# Designing a minibinder around a tryptophan of RlpA

A tryptophan on a short helix is the landmark of this site, with loops and an aromatic patch of strand nearby. The target is a septal ring lytic transglycosylase of the RlpA family from a Methylobacteriaceae bacterium, and the binder has three helices and 63 residues. All structures and effects below come from a model, so they are plausible predictions that no experiment has checked.

Target sequence: MRFWTVAMSVGSLLFSAQACYAYKIHYSAANYGFATFYDPPAYGLTAAHRTLPFGTHLRVTNFANGRSVIVRIADRGPEAWTGRVLDLSRSAARVLGMERAGVAKVKYIVEP

Starting binder: MSQFEDNFEGFKKKYGKDARKFMREQMEEQLEWAKDNPEAREHFEKMRDYLEKKFEEDEKKNQ

Folding the sequences together gives this model.
């Protein structure tokens, strides 16, 4: 499949963009991979994700130390070619104990 | 793996002729972030090497 956001090119952008996001969301989906952090314009415990709707809450766990944090999806990214699954706000990375490490292997679970 | 392949074609489409340069800059930055994390470095190096190979193949088609 060429690109999952193909619905944006279908001409029903007013509704298909939200439908694409809903189609990709699994309420109890678990996922994992490498995360980094950045300084987003909004402060708080937030994260960037490629496709989850803004406002989605994730429980993120750092494999290196077992620490967890709840973040709110508030930004898009990182692009999959980077090899990352999540970019965290600096405050979230601090709670996860990964600020000094810079990169951490994490898992995340969508919280309703 | 198919998600990775989709990402390469989408990446090229988004960034055009600057795609390879941008990829190199981003990977170099990520490798620096991961300097003390061997697992992360290995992962990013494999991603970079795969992408470099894809760009090399793409360049041959455009000669």
């Amino acid at each position: 499949m060429r690109f999952w956001t193909v619905a944006m090119s279908v001409g029903s952008l007013l509704f298909s963009a939200q439908a694409c996001y809903a189609y990709k969301i699994h309420y109890s989906a678990a996922n994992y991979g490498f995360a980094t952090f950045y300084d987003p314009p909004a402060y708080g415990l937030t994260a960037a994700h490629r496709t989850l709707p803004f406002g989605t809450h994730l429980r993120v766990t750092n494999f290196a130390n077992g620490r967890s944090v709840i973040v709110r999806i508030a930004d898009r990214g990182p692009e999959a070619w980077t090899g990352r699954v999540l970019d965290l706000s600096r405050s979230a990375a601090r709670v996860l104990g990964m600020e000094r490490a810079g990169v951490a292997k994490v898992k995340y679970i969508v919280e309703p | 793996m198919s998600q990775f392949e989709d990402n390469f074609e989408g990446f090229k489409k988004k960034y055009g002729k600057d795609a390879r340069k941008f990829m190199r800059e981003q990977m170099e930055e990520q490798l620096e972030w991961a300097k003390d994390n061997p697992e992360a470095r290995e992962h990013f190096e494999k991603m970079r090497d795969y992408l470099e190979k894809k760009f090399e193949e793409d360049e041959k088609k455009n000669q």

That tryptophan is the target's Trp81, and all three binder helices initially touch it. The binder's second helix also reaches target Thr82, Arg84 and Thr36, while its third lies against Phe34, Gly83, Val103 and Lys105. Every mutation is in the binder, and each mutant is compared with the parent, meaning the best design up to that point.

## 1. Gln26 to Tyr, Trp33 to Thr

Together, these second-helix mutations are predicted to destabilize the complex severely. In the parent, Gln26 rests on target Trp81 and Trp33 on target Thr36, but the mutant has no reliable placement. Tyrosine may crowd the first contact, or threonine may be too short for the second.

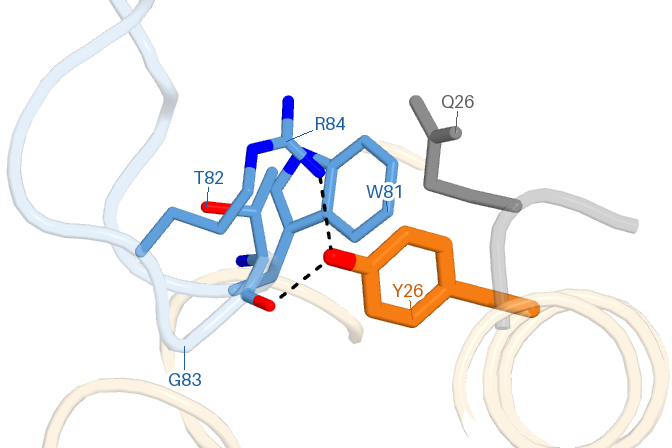
Gln26 to Tyr near target Trp81, Thr82 and Arg84, with the old side chain gray, the new one orange and the target's residues blue. Throughout, dashed lines are the polar contacts of just the one model drawn; a bond that most other predictions lack is treated as absent in the text.

## 2. Gln30 to Met, His43 to Phe

This pair is predicted to be very harmful, leaving the binding mode uncertain. Gln30, in the second helix, hydrogen-bonds to target Arg84 and the Thr82 backbone. His43, in the third, lies on target Phe34 and bonds to the Gly83 backbone. The hydrophobic replacements cannot reproduce those bonds, though either mutation could be responsible.

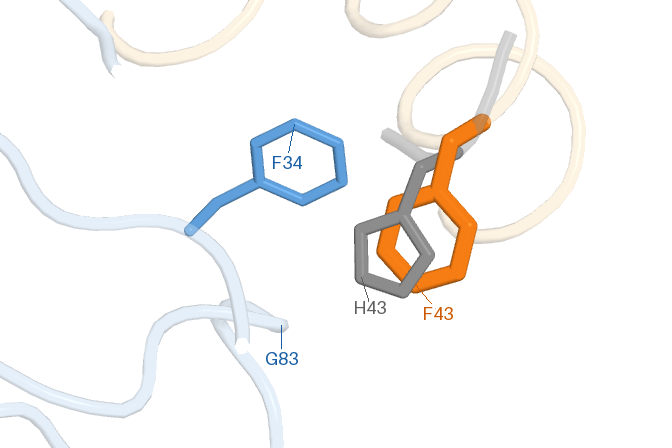
His43 to Phe beside target Phe34 and Gly83.

## 3. Asn7 to Ala

Binding is predicted to diminish sharply, and the model cannot settle on an arrangement. First-helix Asn7 only grazes target Arg50 and Ala80, so its contacts hardly explain the loss. Perhaps a small polar group helps seat this helix.

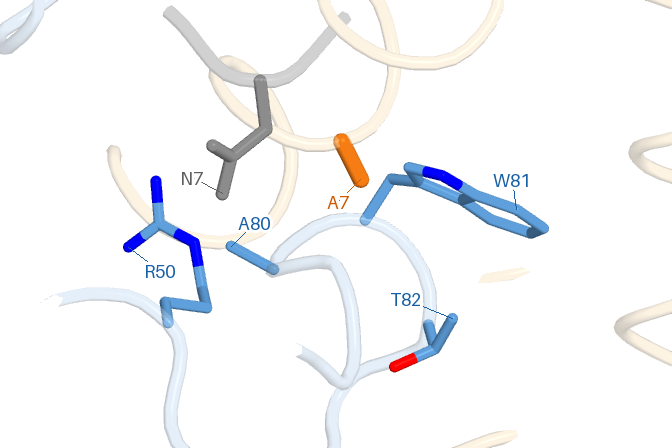
Asn7 to Ala near target Arg50, Ala80 and Trp81.

## 4. Glu39 to Leu, Ala40 to Leu

The two leucines are predicted to destabilize the complex greatly, with no dependable docking. Both parent residues touch target Phe34 from the start of the third helix, and Glu39 forms a salt bridge with target Lys105. Losing the charge could be the problem, as could adding bulk where alanine fits.

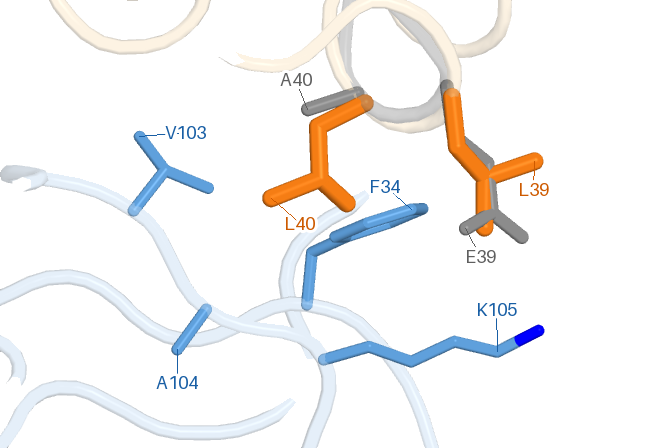
Glu39 to Leu and Ala40 to Leu by target Phe34, Val103 and Lys105.

## 5. Glu39 to Asp

This substitution is predicted to be very harmful, and the binder's position becomes uncertain. Aspartate keeps the charge but is one methylene shorter. Glutamate's length is probably what lets it lie along target Phe34 and still reach Lys105.

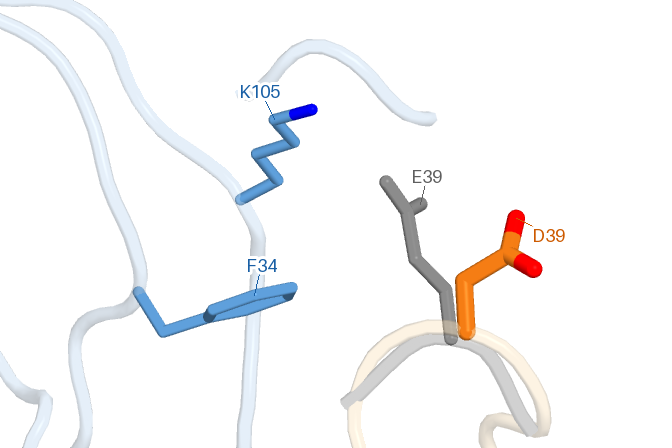
Glu39 to Asp with target Phe34 and Lys105.

## 6. Asn7 to His, Glu39 to Leu

A steep fall in binding is predicted, without a trustworthy model of the complex. Histidine brings a ring near target Arg50 and Ala80, while leucine removes the charge that pairs with Lys105. Both positions have proved sensitive on their own, so the blame cannot be assigned.

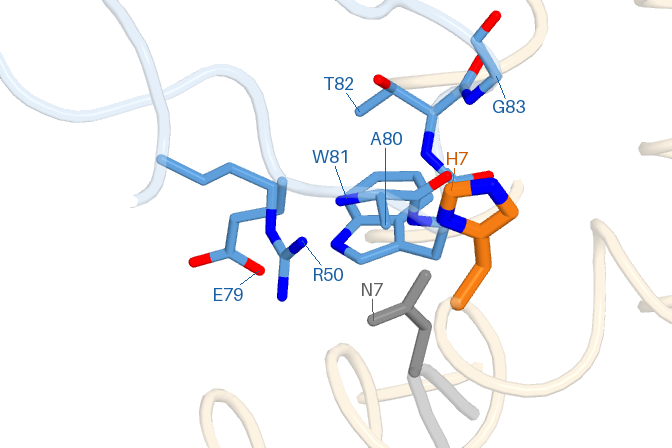
Asn7 to His near target Arg50, Glu79 and Ala80.

## 7. Phe8 to Leu

Leucine here is predicted to stabilize the complex, and this mutant becomes the parent. First-helix Phe8 has no consistent target contact, whereas Leu8 nestles against target Trp81. Binder Asn7 gains hydrogen bonds to target Glu79 and the Ala80 backbone. In exchange, binder Lys14 and Tyr15 lose their polar links to Glu79, and Phe22 leaves Trp81. The smaller side chain seems to let the front of the helix sit closer.

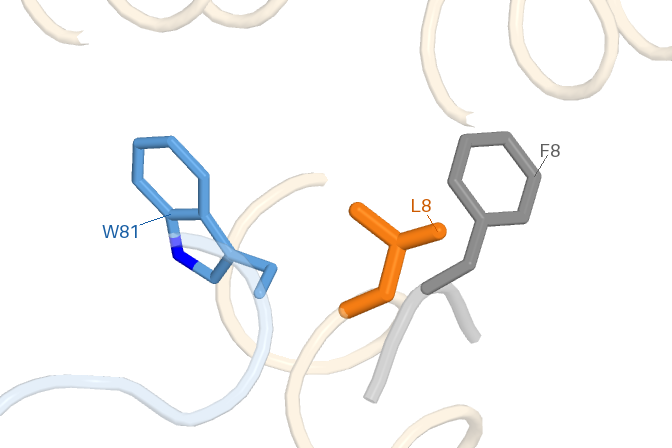
Phe8 to Leu beside target Trp81.

## 8. Phe44 to Tyr

The added hydroxyl is predicted to diminish binding drastically, and no clear docking emerges. Phe44 projects from the third helix onto target Phe34, Arg84 and Val103. This niche may lack both room and a bonding partner for a polar tip.

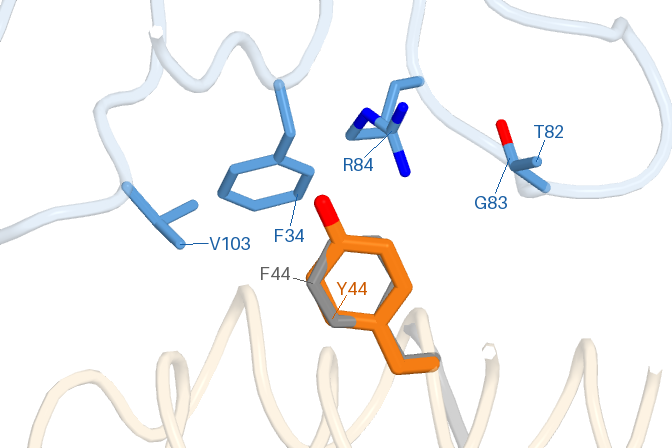
Phe44 to Tyr among target Phe34, Arg84 and Val103.

## 9. Asn7 to Phe, Trp33 to Glu

These mutations are predicted to be highly harmful, leaving the interface unresolved. In this parent, Asn7 hydrogen-bonds to target Glu79 and the backbone of Ala80 and Trp81, which a phenyl ring cannot do. Glutamate meanwhile gives up the broad surface that Trp33 lays over target Thr36 and Arg84. Either loss might suffice.

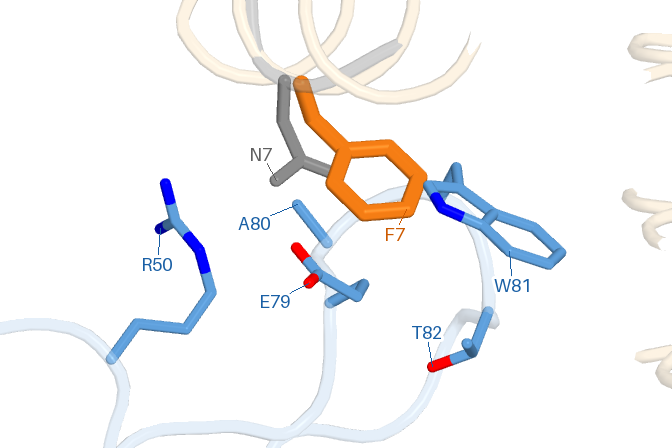
Asn7 to Phe near target Glu79, Ala80 and Trp81.

## 10. Gln26 to Met

Methionine is predicted to be harmless but no improvement, so the parent keeps glutamine. The binder shifts, yet Met26 leans on target Trp81 as Gln26 does. A flexible chain of this size apparently matters more than the amide.

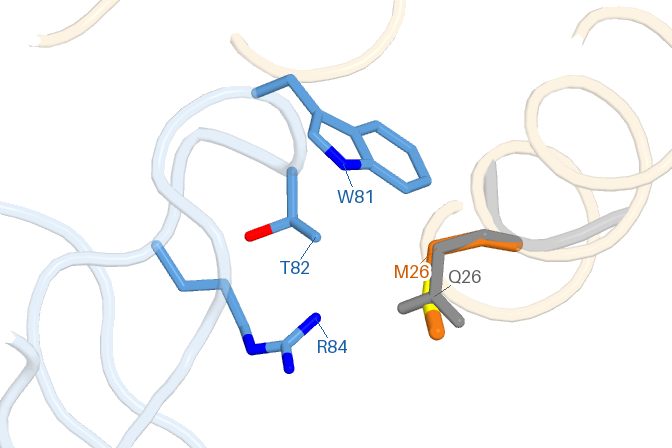
Gln26 to Met with target Trp81, Thr82 and Arg84.

## 11. Met47 to Ile

This mutation is predicted to boost binding and is carried forward alongside Leu8. Both side chains sit against target Gly83 from the third helix, so no new contact explains the gain. Glycine leaves its backbone exposed, and the compact, less flexible isoleucine may cover it more snugly.

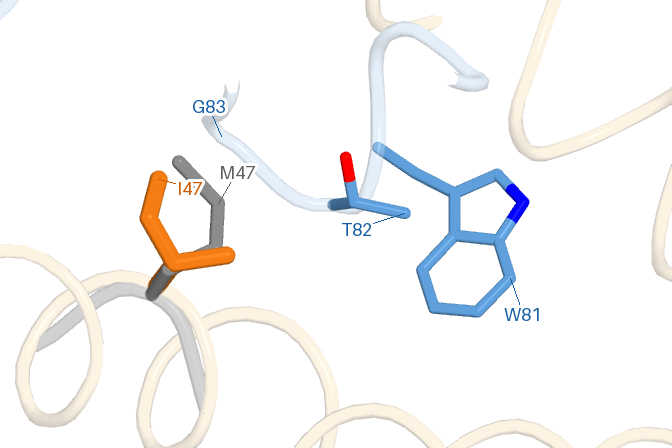
Met47 to Ile by target Trp81, Thr82 and Gly83.

## 12. Tyr50 to His

Histidine is predicted to be harmful, though less dramatically than the earlier losses. Neither residue holds a steady target contact from this third-helix position. Elsewhere, binder Phe22 returns to target Trp81 while Trp33 loses target Arg84, suggesting an indirect effect through the packing of the helices.

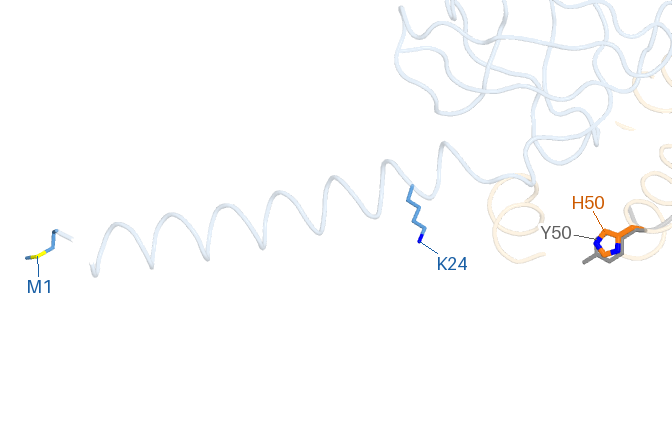
Tyr50 to His, shown with target Met1 and Lys24.

## 13. Leu8 to Phe

Restoring phenylalanine, now with Ile47 present, is predicted to destabilize the complex substantially. Position 8 loses target Trp81, and binder Asn7 loses its hydrogen bonds to target Glu79, Ala80 and Trp81. Binder Lys14 regains its salt bridge with Glu79, which evidently does not compensate. This supports the idea that leucine seats the first helix.

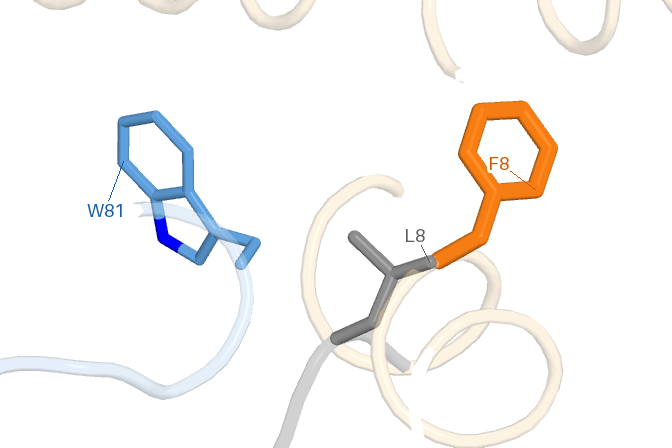
Leu8 to Phe beside target Trp81.

## 14. Met1 to Leu

The swap is predicted to leave binding essentially unchanged and is not kept. Neither side chain engages the target persistently from the binder's N-terminal loop.

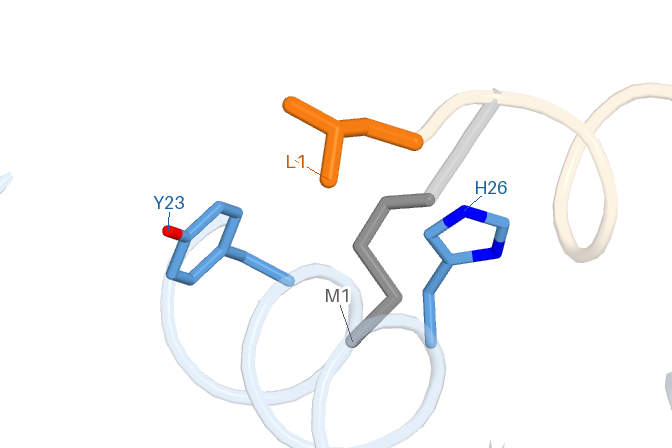
Met1 to Leu, shown with target Tyr23 and His26.

## 15. Ile47 to Tyr

Tyrosine is predicted to diminish binding greatly, and the model finds no convincing fit. Ile47 lies directly on target Gly83. A space that accepts methionine and favors isoleucine is probably too shallow for a large, polar-tipped ring.

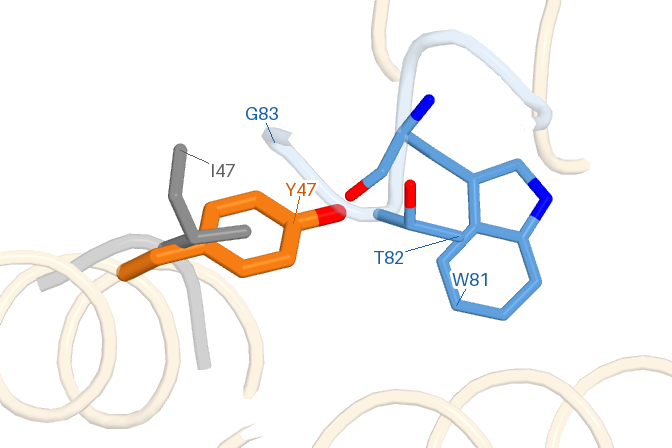
Ile47 to Tyr by target Trp81, Thr82 and Gly83.

## 16. Phe44 to Asp

Severe destabilization is predicted, with the binder no longer clearly placed. Aspartate could in principle pair with target Arg84, but it gives up the ring that also covers Phe34 and Val103. Taken with the tyrosine mutant, this suggests that the niche favors a nonpolar side chain.

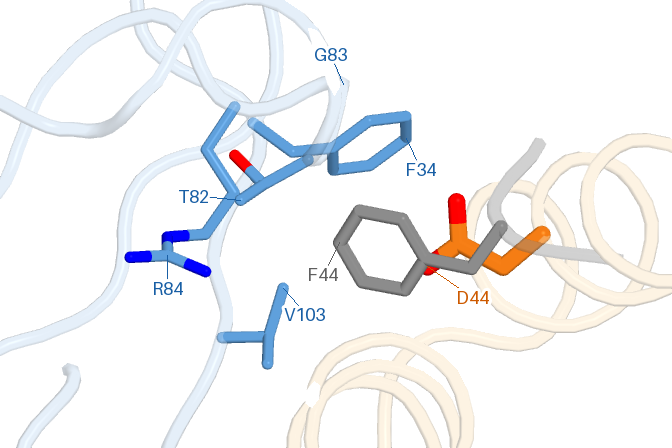
Phe44 to Asp among target Phe34, Arg84 and Val103.

## 17. Leu51 to Met

This third-helix mutation is predicted to be very harmful. Met51 still touches target Trp81, but the first helix rearranges. Binder Asn7 loses its hydrogen bonds to target Glu79 and the Ala80 backbone, and binder Phe4 leaves Ala80. New packing by binder Gln3, Asn7 and Phe11 does not make up for this. Leucine's branched shape may keep the helices in register around the tryptophan.

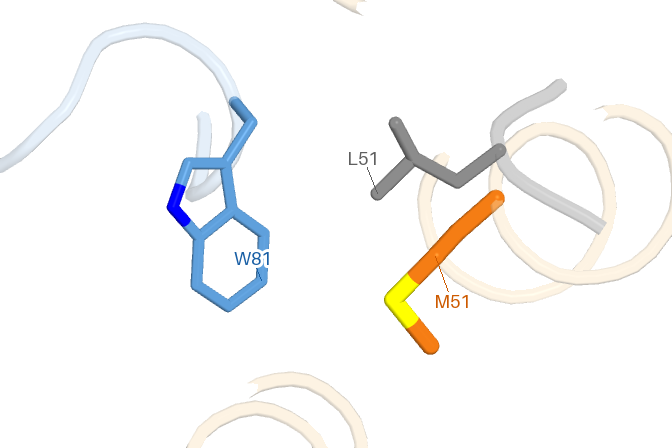
Leu51 to Met beside target Trp81.

## 18. Glu42 to Pro

Proline is predicted to destabilize the complex badly, leaving its geometry in doubt. Glu42 has no lasting target contact, so the cause is probably the backbone. Proline lacks an amide hydrogen and may distort the third helix between binder Glu39 and His43, both of which meet the target.

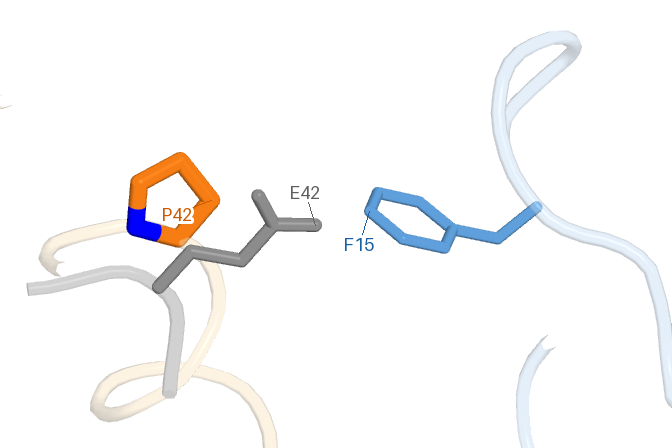
Glu42 to Pro, shown with target Phe15.

## 19. Asn7 to Asp, Asp49 to Glu

The pair is predicted to be helpful, and both mutations are kept. Asp7 retains the hydrogen bond to the target's Ala80 backbone and adds a salt bridge with Arg50. It gives up the bonds to Glu79 and Trp81, and its charge lies close to the like charge of Glu79. Position 49, in the third helix, stays off the interface. The salt bridge is an attractive explanation, but neither mutation is tested alone.

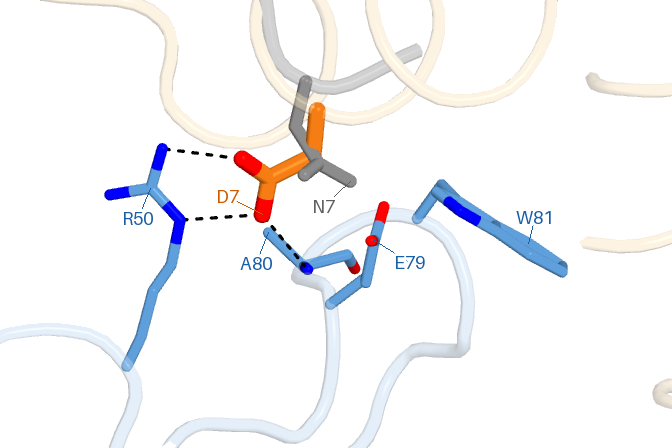
Asn7 to Asp with target Arg50, Glu79, Ala80 and Trp81.

## What this target wants

The best design is the last mutant, which carries Asp7, Leu8, Ile47 and Glu49. It is predicted to bind far better than the starting binder, with a confidently modelled interface.

Final binder: MSQFEDDLEGFKKKYGKDARKFMREQMEEQLEWAKDNPEAREHFEKIREYLEKKFEEDEKKNQ

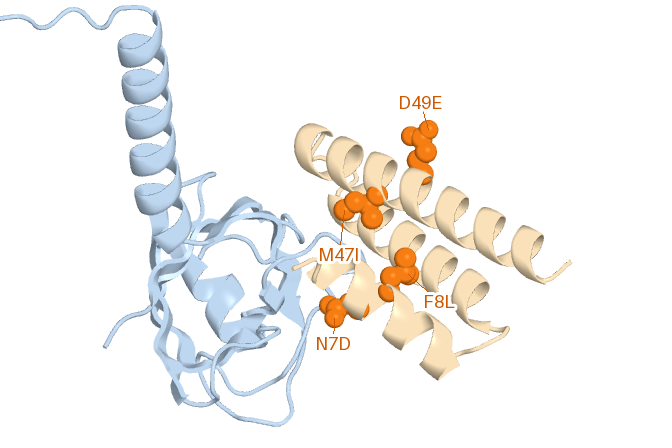
The final complex, with the target pale blue, the binder pale orange and the side chains that differ from the start as orange spheres.

The predictions favor a largely hydrophobic collar around target Trp81, built from binder Phe4, Leu8, Phe11, Met23, Gln26 and Leu51. Leucine is preferred to phenylalanine at position 8 and to methionine at 51, while 26 accepts glutamine or methionine. Beside this collar, binder position 7 suits a small polar residue that can bond to the target's backbone, with aspartate also reaching Arg50.

On the third helix, the predictions favor isoleucine at 47 over target Gly83, phenylalanine at 44 against Arg84 and Val103, and glutamate at 39 spanning Phe34 and Lys105. Binder Gln30, Trp33, Ala40 and His43 also look worth keeping, although they are only mutated in pairs.

The changes to avoid, by these predictions, are polar groups at 44, a bulky ring at 47, a shorter acid at 39, alanine at 7 and proline within the third helix. Even away from the interface, binder Tyr50 is better left in place than exchanged for histidine.